The binding site on this DUF7241 domain-containing protein posed a problem of mixed chemistry. Its strands offered small and aliphatic side chains, including Ala33, Ile34 and Leu40, while the neighboring loops carried acidic Glu36, Glu37 and Glu55 alongside His38. A binder had to cover a greasy surface while accommodating the polar groups around it. All structures and outcomes here were model predictions, and experiments might show different effects on binding.

Target sequence: MSDADTARRNGWTVGTRLASDEGRGETIIEITAIGEEHVLAKTISHAGRPAPYGESLWTFVCRDWREVPR

Starting minibinder, 91 residues: MKKTLDQVVAEAKGLAGLGLKSLDEIRKEVLKILPDLKPMETDPNENRISFEPSKETVILISARFDPKKNKVDNLVLSLKGSSEVFDVPLA

Predicted starting complex, target first:
Amino acid sequence: MSDADTARRNGWTVGTRLASDEGRGETIIEITAIGEEHVLAKTISHAGRPAPYGESLWTFVCRDWREVPR
Amino acid sequence: MKKTLDQVVAEAKGLAGLGLKSLDEIRKEVLKILPDLKPMETDPNENRISFEPSKETVILISARFDPKKNKVDNLVLSLKGSSEVFDVPLA
């Protein structure tokens, strides 16, 4: 199952914010693009700290992600 | 058949001289360089276009259009599976 399929199955769209806990604090990303197989997102915060704005490929399979309010 | 990263970067730098004025023009020119790329769904209000890599092309491309300048700002290239980003100014 692709990351884009995961996003579609969960009802995540461009603009959706997702949070995951890495054990050292919460990471929040915002989906910026959804393709046939890939998802791009920018980091909003990492370990509770603001992250540099940037768009990159993201993989959902290794963590539990939950939708959070913008 | 398949271009090297160096060839892609060189061709992408050539886009700076073209005066591209819309995301559709950017899409067309990017696909001339890398015809295997697939456009992605993006937020239409952010004036951006992004392309995902294919089986044949491991290069990710994103571009942003600056409506105030009526020009493409820059092209960002990265390799799938790499943390490195190649920024190509187009404005």

In the starting model, binder Met40 lay across target Ala33, Ile34, Gly35, His38 and Leu40, and binder Glu52 hydrogen-bonded to the target's Glu36–His38 loop. Binder Lys38 and Arg48 formed salt bridges with target Glu36 and Glu55, respectively. Each mutant was made by editing the incumbent, the best binder so far, and was compared with it.

Mutant 1, with leucine in place of Asp43 and isoleucine in place of Pro53, was a predicted loss. In the binder's loops, Asp43 had grazed target Val14 and Thr32, and Pro53 had rested on target His38. The mutant had no reliable docked structure, so any new contacts were unknown.

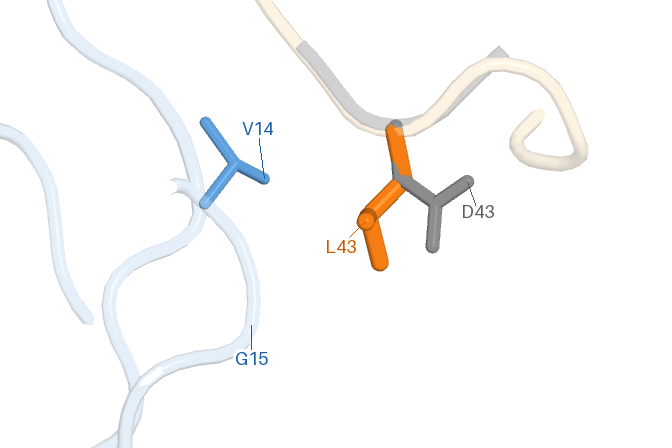
Leucine in place of Asp43 near target Val14 and Gly15, with the old side chain gray, the new one orange and target residues blue. The close-ups each come from a single predicted structure, whose polar contacts are dashed; the discussion ignores those that don't recur across predictions.

Mutant 2 had asparagine in place of Glu41, phenylalanine in place of Ser50 and histidine in place of Lys80. It ranked lower and could not be placed with confidence. Strand residue Ser50 had just reached target Ala33, Leu40 and Glu55, where a ring may have been too bulky. The other edits touched a backbone hydrogen bond to target Ile34 and Lys80's bond to target His38.

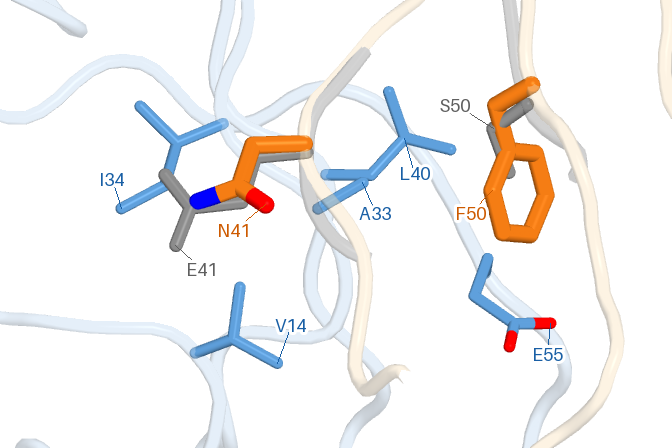
Asparagine in place of Glu41 and phenylalanine in place of Ser50, with target Val14, Ala33, Ile34, Leu40 and Glu55.

Histidine in place of Ser50, lysine in place of Glu52 and aspartate in place of Ser78 gave mutant 3 a large predicted loss. Its docking was uncertain. Glu52, on the binder's first strand, had bonded to the backbone of target Glu36, Glu37 and His38 and to the His38 side chain. A carboxylate can accept hydrogen bonds from backbone NH groups, which lysine's amine cannot do. Ser78 had made no steady contact.

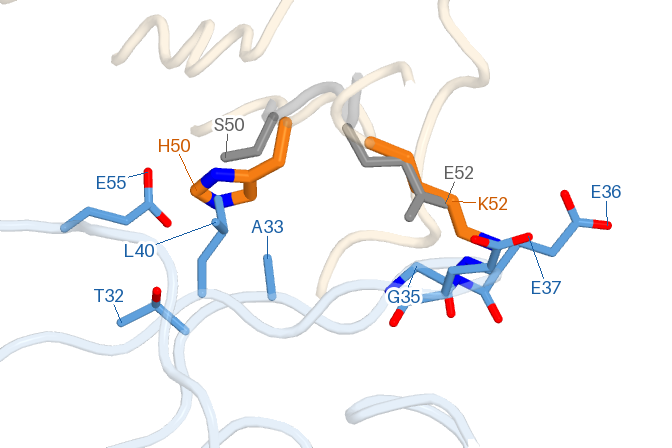
Lysine in place of Glu52 and histidine in place of Ser50, overlaid on the earlier pose near target Ala33, Gly35–Glu37, Leu40 and Glu55.

Mutant 4 combined leucine in place of Met40, glutamate in place of Ser62 and serine in place of Lys80, and was computed to be strongly unfavorable. No dependable pose emerged. Branched leucine may have fitted the target's Ala33–Leu40 patch less well than flexible methionine, and the new glutamate put a like charge where Ser62 had bonded to target Glu55.

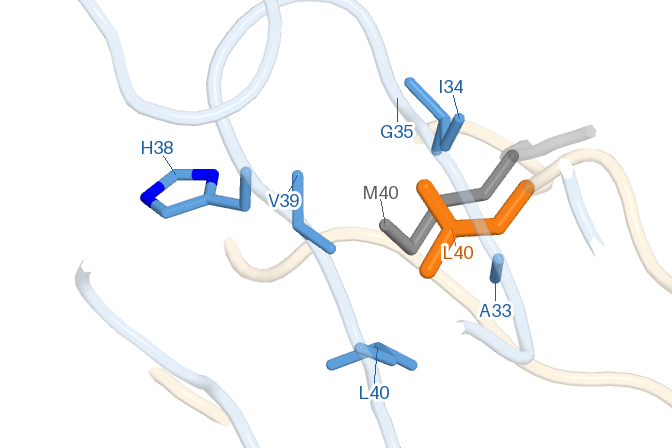
Leucine in place of Met40, with target Ala33–Gly35 and His38–Leu40.

With tyrosine in place of Met40, serine in place of Thr42 and glutamine in place of Arg48, mutant 5 ranked far lower. Its interface was unresolved. The edits put a rigid ring in methionine's space, trimmed a loop residue that had leaned on target Ala33, and removed the charge paired with target Glu55.

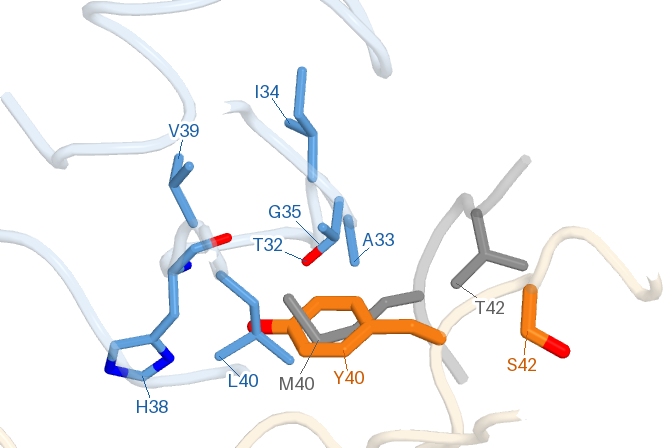
Tyrosine in place of Met40 and serine in place of Thr42, beside target Thr32–Gly35 and His38–Leu40.

Mutant 6 carried alanine in place of Glu41, tryptophan in place of Asp43 and alanine in place of Pro53, and was predicted to weaken binding greatly. Position 41 had held target Ile34 through its backbone, which alanine retains, so the old contacts offered no clear explanation. Tryptophan's bulk or the missing proline might have disturbed the loops, but no trustworthy model showed this.

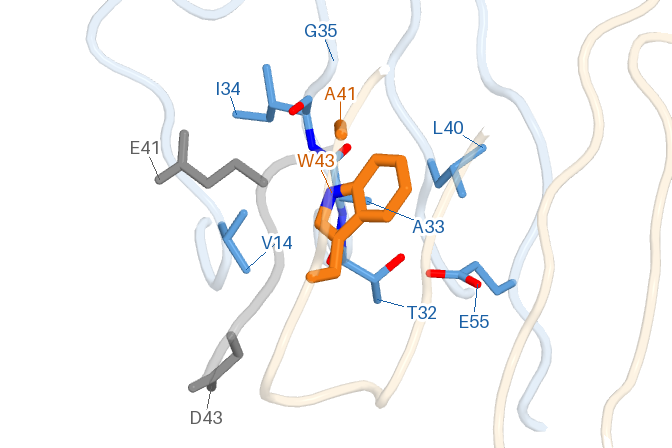
Alanine in place of Glu41 and tryptophan in place of Asp43, set on the earlier pose near target Val14 and Thr32–Gly35.

A large predicted loss followed in mutant 7, which had alanine in place of Glu41, phenylalanine in place of Asp43 and threonine in place of Glu52. It did not dock convincingly. Short, neutral threonine probably could not reproduce glutamate's bonds to the target's Glu36–His38 loop, though the accompanying edits may have contributed.

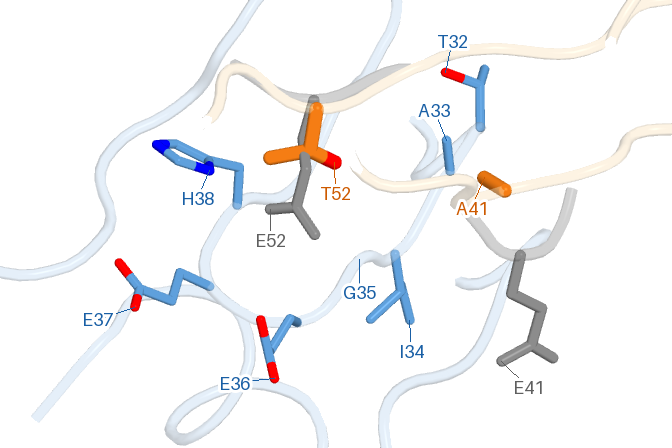
Threonine in place of Glu52 and alanine in place of Glu41, superposed on the earlier pose with target Thr32–His38.

Mutant 8, with alanine in place of Met40, tyrosine in place of Arg48 and leucine in place of Ser50, ranked far lower. Its placement was also uncertain. Alanine would have left much of methionine's patch uncovered, tyrosine could not form the salt bridge to target Glu55, and leucine may have crowded target Ala33 and Leu40.

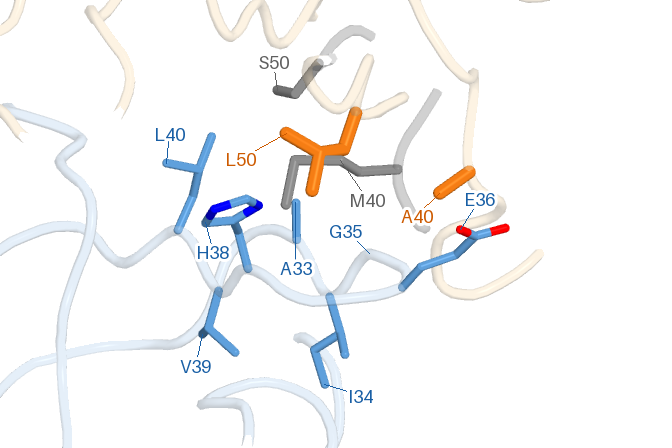
Alanine in place of Met40 and leucine in place of Ser50, facing target Ala33–Glu36 and His38–Leu40.

Mutant 9 had lysine in place of Glu41, asparagine in place of Asp43 and glycine in place of Ser62, and ranked about level with the incumbent. Lys41 kept the backbone bond to target Ile34 despite the reversed charge, and Asn43 still brushed target Val14 and Thr32. Gly62 gave up the bond to target Glu55, which therefore looked dispensable. The starting design remained the incumbent.

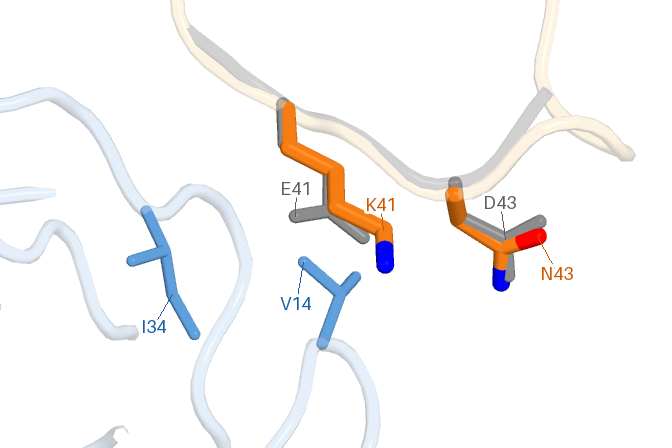
Lysine in place of Glu41 and asparagine in place of Asp43, with target Val14 and Ile34.

Serine in place of Lys38, asparagine in place of Glu52 and asparagine in place of Lys80 made mutant 10 strongly unfavorable in the computation. It had no credible pose. All the replaced residues had engaged the same target loop: Lys38 at Glu36, Lys80 at His38 and Glu52 along the backbone. Their replacements were shorter and uncharged.

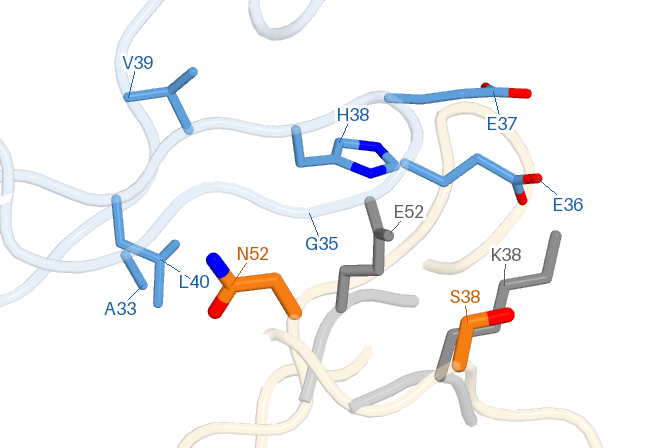
Asparagine in place of Glu52 and serine in place of Lys38, laid onto the earlier pose near target Gly35–His38.

Mutant 11 paired tyrosine in place of Thr42 with asparagine in place of Glu52, for a large predicted loss. Docking was unreliable even with Lys38 and Lys80 intact. This suggested that asparagine lacked the reach or charge needed at position 52, although tyrosine could also have clashed near target Ala33.

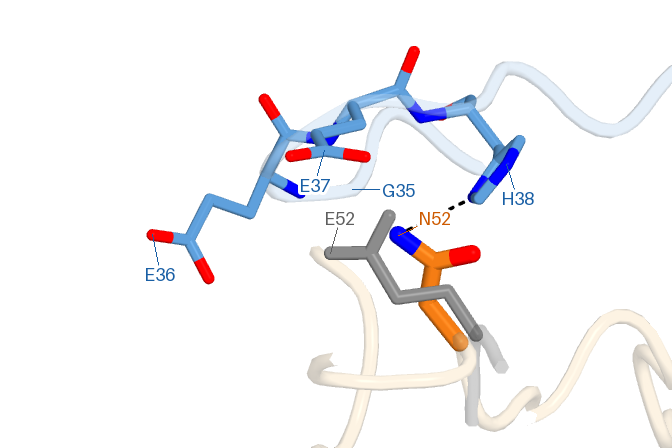
Asparagine in place of Glu52, with target Gly35–His38.

Mutant 12 brought together asparagine in place of Glu46, serine in place of Arg48 and glutamine in place of Lys80, with little predicted change. Asn46 removed a like-charge pairing with target Glu30, while Ser48 lost the salt bridge to target Glu55. Gln80 lay against target Leu57 instead of bonding to His38. These effects may have offset one another, and the edits were not kept.

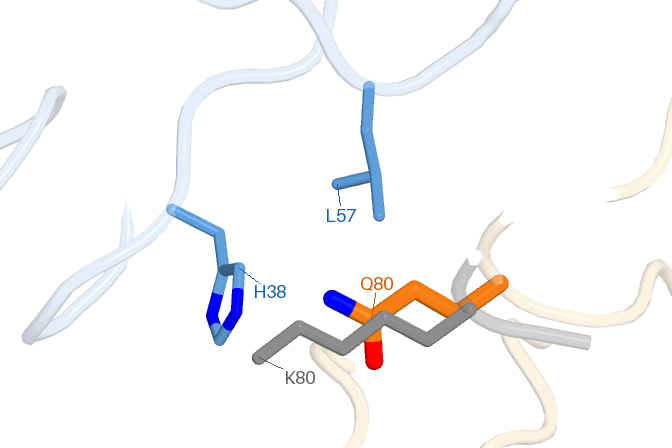
Glutamine in place of Lys80, with target His38 and Leu57.

Aspartate in place of Glu46 and glycine in place of Val58 gave mutant 13 a predicted gain. The shorter acid no longer sat near target Glu30, plausibly easing repulsion, though mutant 12 had removed that pairing without a net benefit. Loop position 58 had no steady target contact before or after, and its contribution could not be separated. This mutant became the incumbent, with Ser50 now hydrogen-bonded to target Glu55.

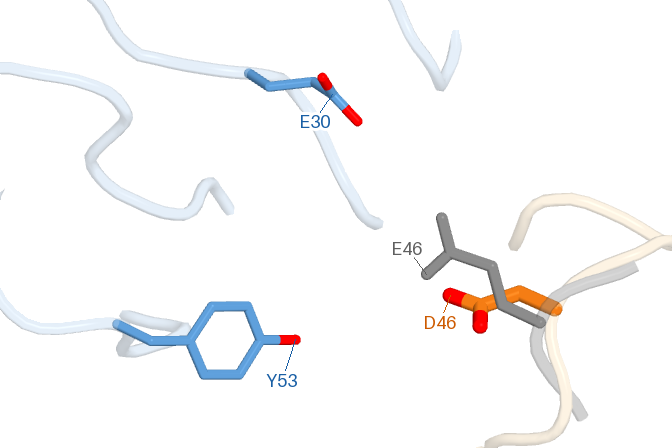
Aspartate in place of Glu46, with target Glu30 and Tyr53.

Mutant 14, with lysine in place of Arg27, alanine in place of Ser50 and isoleucine in place of Val88, left the ranking essentially unchanged. Ala50 traded the bond to target Glu55 for light contact with target Ala33 and Leu40, suggesting that small size mattered more than the hydroxyl. The other positions made no lasting target contact. The incumbent stayed.

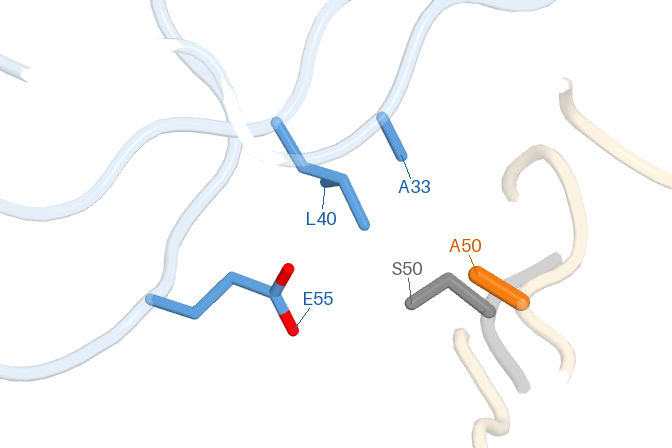
Alanine in place of Ser50, near target Ala33, Leu40 and Glu55.

Mutant 15 had proline in place of Glu52, alanine in place of Pro53 and lysine in place of Arg64, and was predicted to weaken binding sharply. No firm pose was found. Proline had no carboxylate for the target loop and may have distorted the binder's strand. Pro53 had by then been resting on target His38 and Leu57, whereas Arg64 had no steady partner.

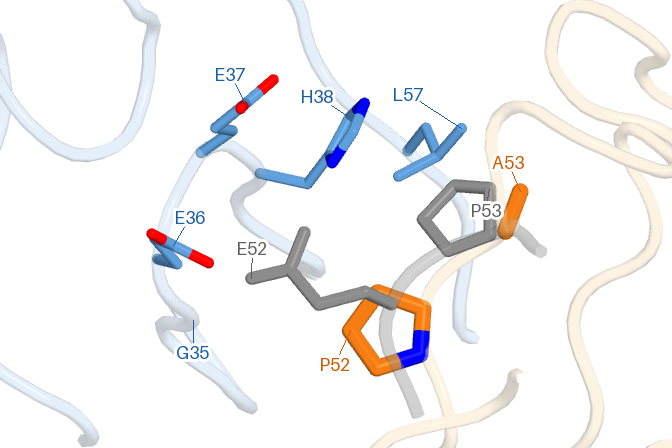
Proline in place of Glu52 and alanine in place of Pro53, overlaid on the earlier pose with target Gly35–His38 and Leu57.

With lysine in place of Glu41, leucine in place of Arg48 and methionine in place of Glu52, mutant 16 ranked far lower. Its binding mode was undetermined. Mutants 9 and 12 had tolerated Lys41 and loss of the Arg48 salt bridge, making position 52 the likeliest cause. Methionine offered length, but little capacity to hydrogen-bond to the target loop.

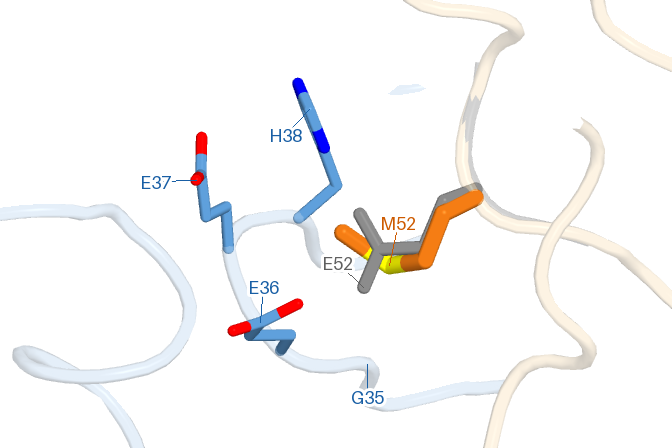
Methionine in place of Glu52, placed on the earlier pose beside target Gly35–His38.

Mutant 17 carried alanine in place of Ser50, valine in place of Asn74 and aspartate in place of Ser78, and was computed to be favorable. Ala50 again exchanged the target Glu55 bond for slight contact with Ala33 and Leu40. It had brought no net gain in mutant 14, so the third-strand edits may have helped indirectly, though neither held a steady target contact. Nearby, binder Leu75 and Leu77 settled against target Glu55 and Ser56. Binder Lys80 let go of target His38 and Leu57, Pro53 also left Leu57, and Arg48 moved near like-charged target Lys42. All the edits were carried forward.

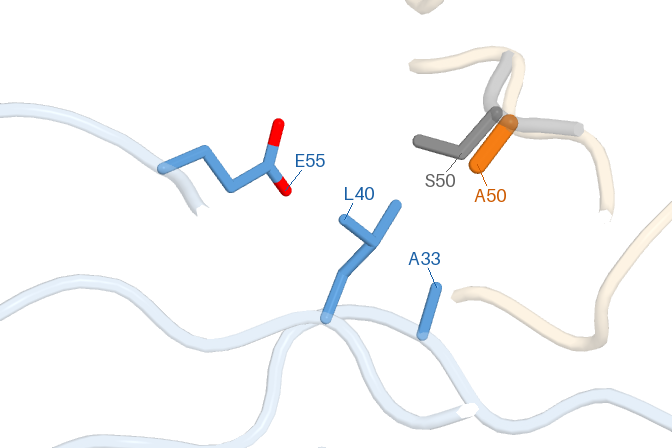
Alanine in place of Ser50, with target Ala33, Leu40 and Glu55.

Valine in place of Ala12, glutamine in place of Pro53 and isoleucine in place of Val88 were together predicted to strengthen binding in mutant 18. Gln53 only skimmed target His38, against which binder Leu60 and Leu79 now packed. Binder Glu52 kept its hydrogen bonds but stopped packing on His38, while Met40 and Leu60 lost contact with target Val39 and Leu57, respectively. Positions 12 and 88 had no steady target contact. Repacking around the histidine may have explained the gain, and this mutant became the incumbent.

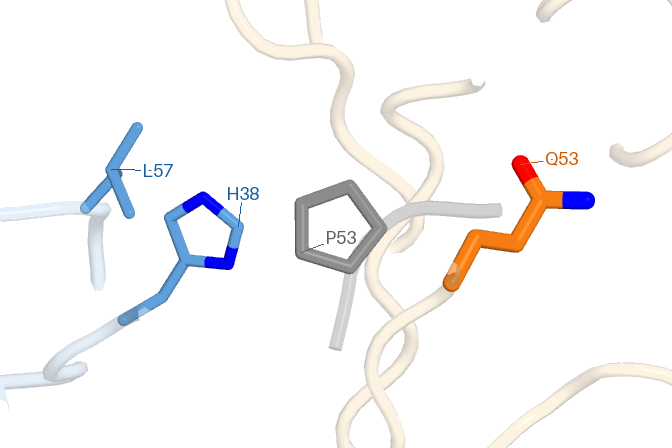
Glutamine in place of Pro53, with target His38 and Leu57.

Mutant 19, with phenylalanine in place of Met40, threonine in place of Ser62 and tyrosine in place of Leu77, was a large predicted loss. It could not be docked with confidence. Every edit added bulk at a contact: Met40 on the central patch, Ser62 at target Glu55 and Leu77 at target Leu57. Crowding was a plausible cause, but no edit was isolated.

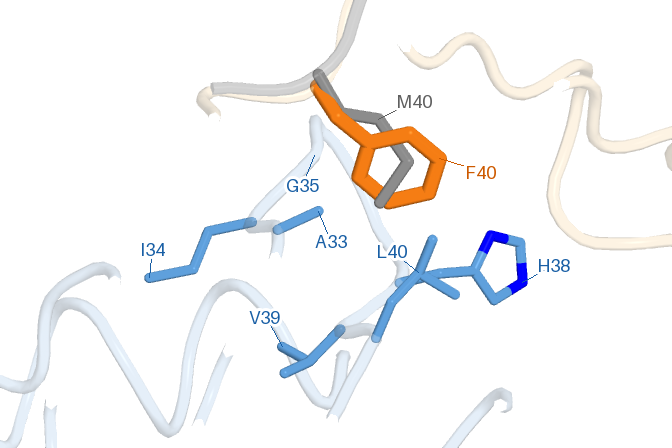
Phenylalanine in place of Met40, against target Ala33–Gly35 and His38–Leu40.

The best design overall was mutant 18, which carried the edits of mutants 13, 17 and 18. It ranked far higher than the start and had a confidently predicted interface.

Final sequence: MKKTLDQVVAEVKGLAGLGLKSLDEIRKEVLKILPDLKPMETDPNDNRIAFEQSKETGILISARFDPKKNKVDVLVLDLKGSSEVFDIPLA

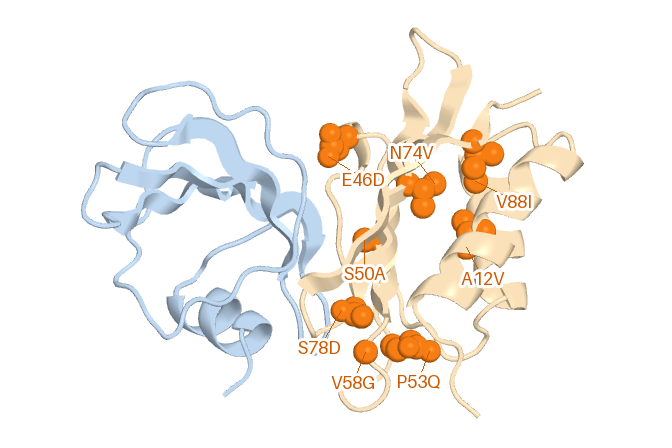
The final complex, with the target pale blue, the binder pale orange and side chains that differ from the start as orange spheres.

The predictions favored a flexible, unbranched methionine at binder position 40, covering target Ala33, Ile34, Gly35, His38 and Leu40, and a glutamate at position 52, bonded to the target's Glu36–His38 loop. Every mutant that replaced either was a large predicted loss, although each carried other edits too. Binder position 41 held target Ile34 through its backbone and accepted either charge, while position 50 suited a small residue, serine or alanine.

Around this core, the favored design kept binder Lys38 paired with target Glu36 and Thr42 on target Ala33. Binder leucines 60 and 79 lay against target His38, and leucines 75 and 77 against target Glu55 and Leu57. The bonds from binder Arg48 and Ser62 to target Glu55 persisted but appeared expendable. The models argued against bulky side chains at binder positions 43 and 50, tentatively against an acid reaching toward target Glu30, and most consistently against replacing Met40 or Glu52.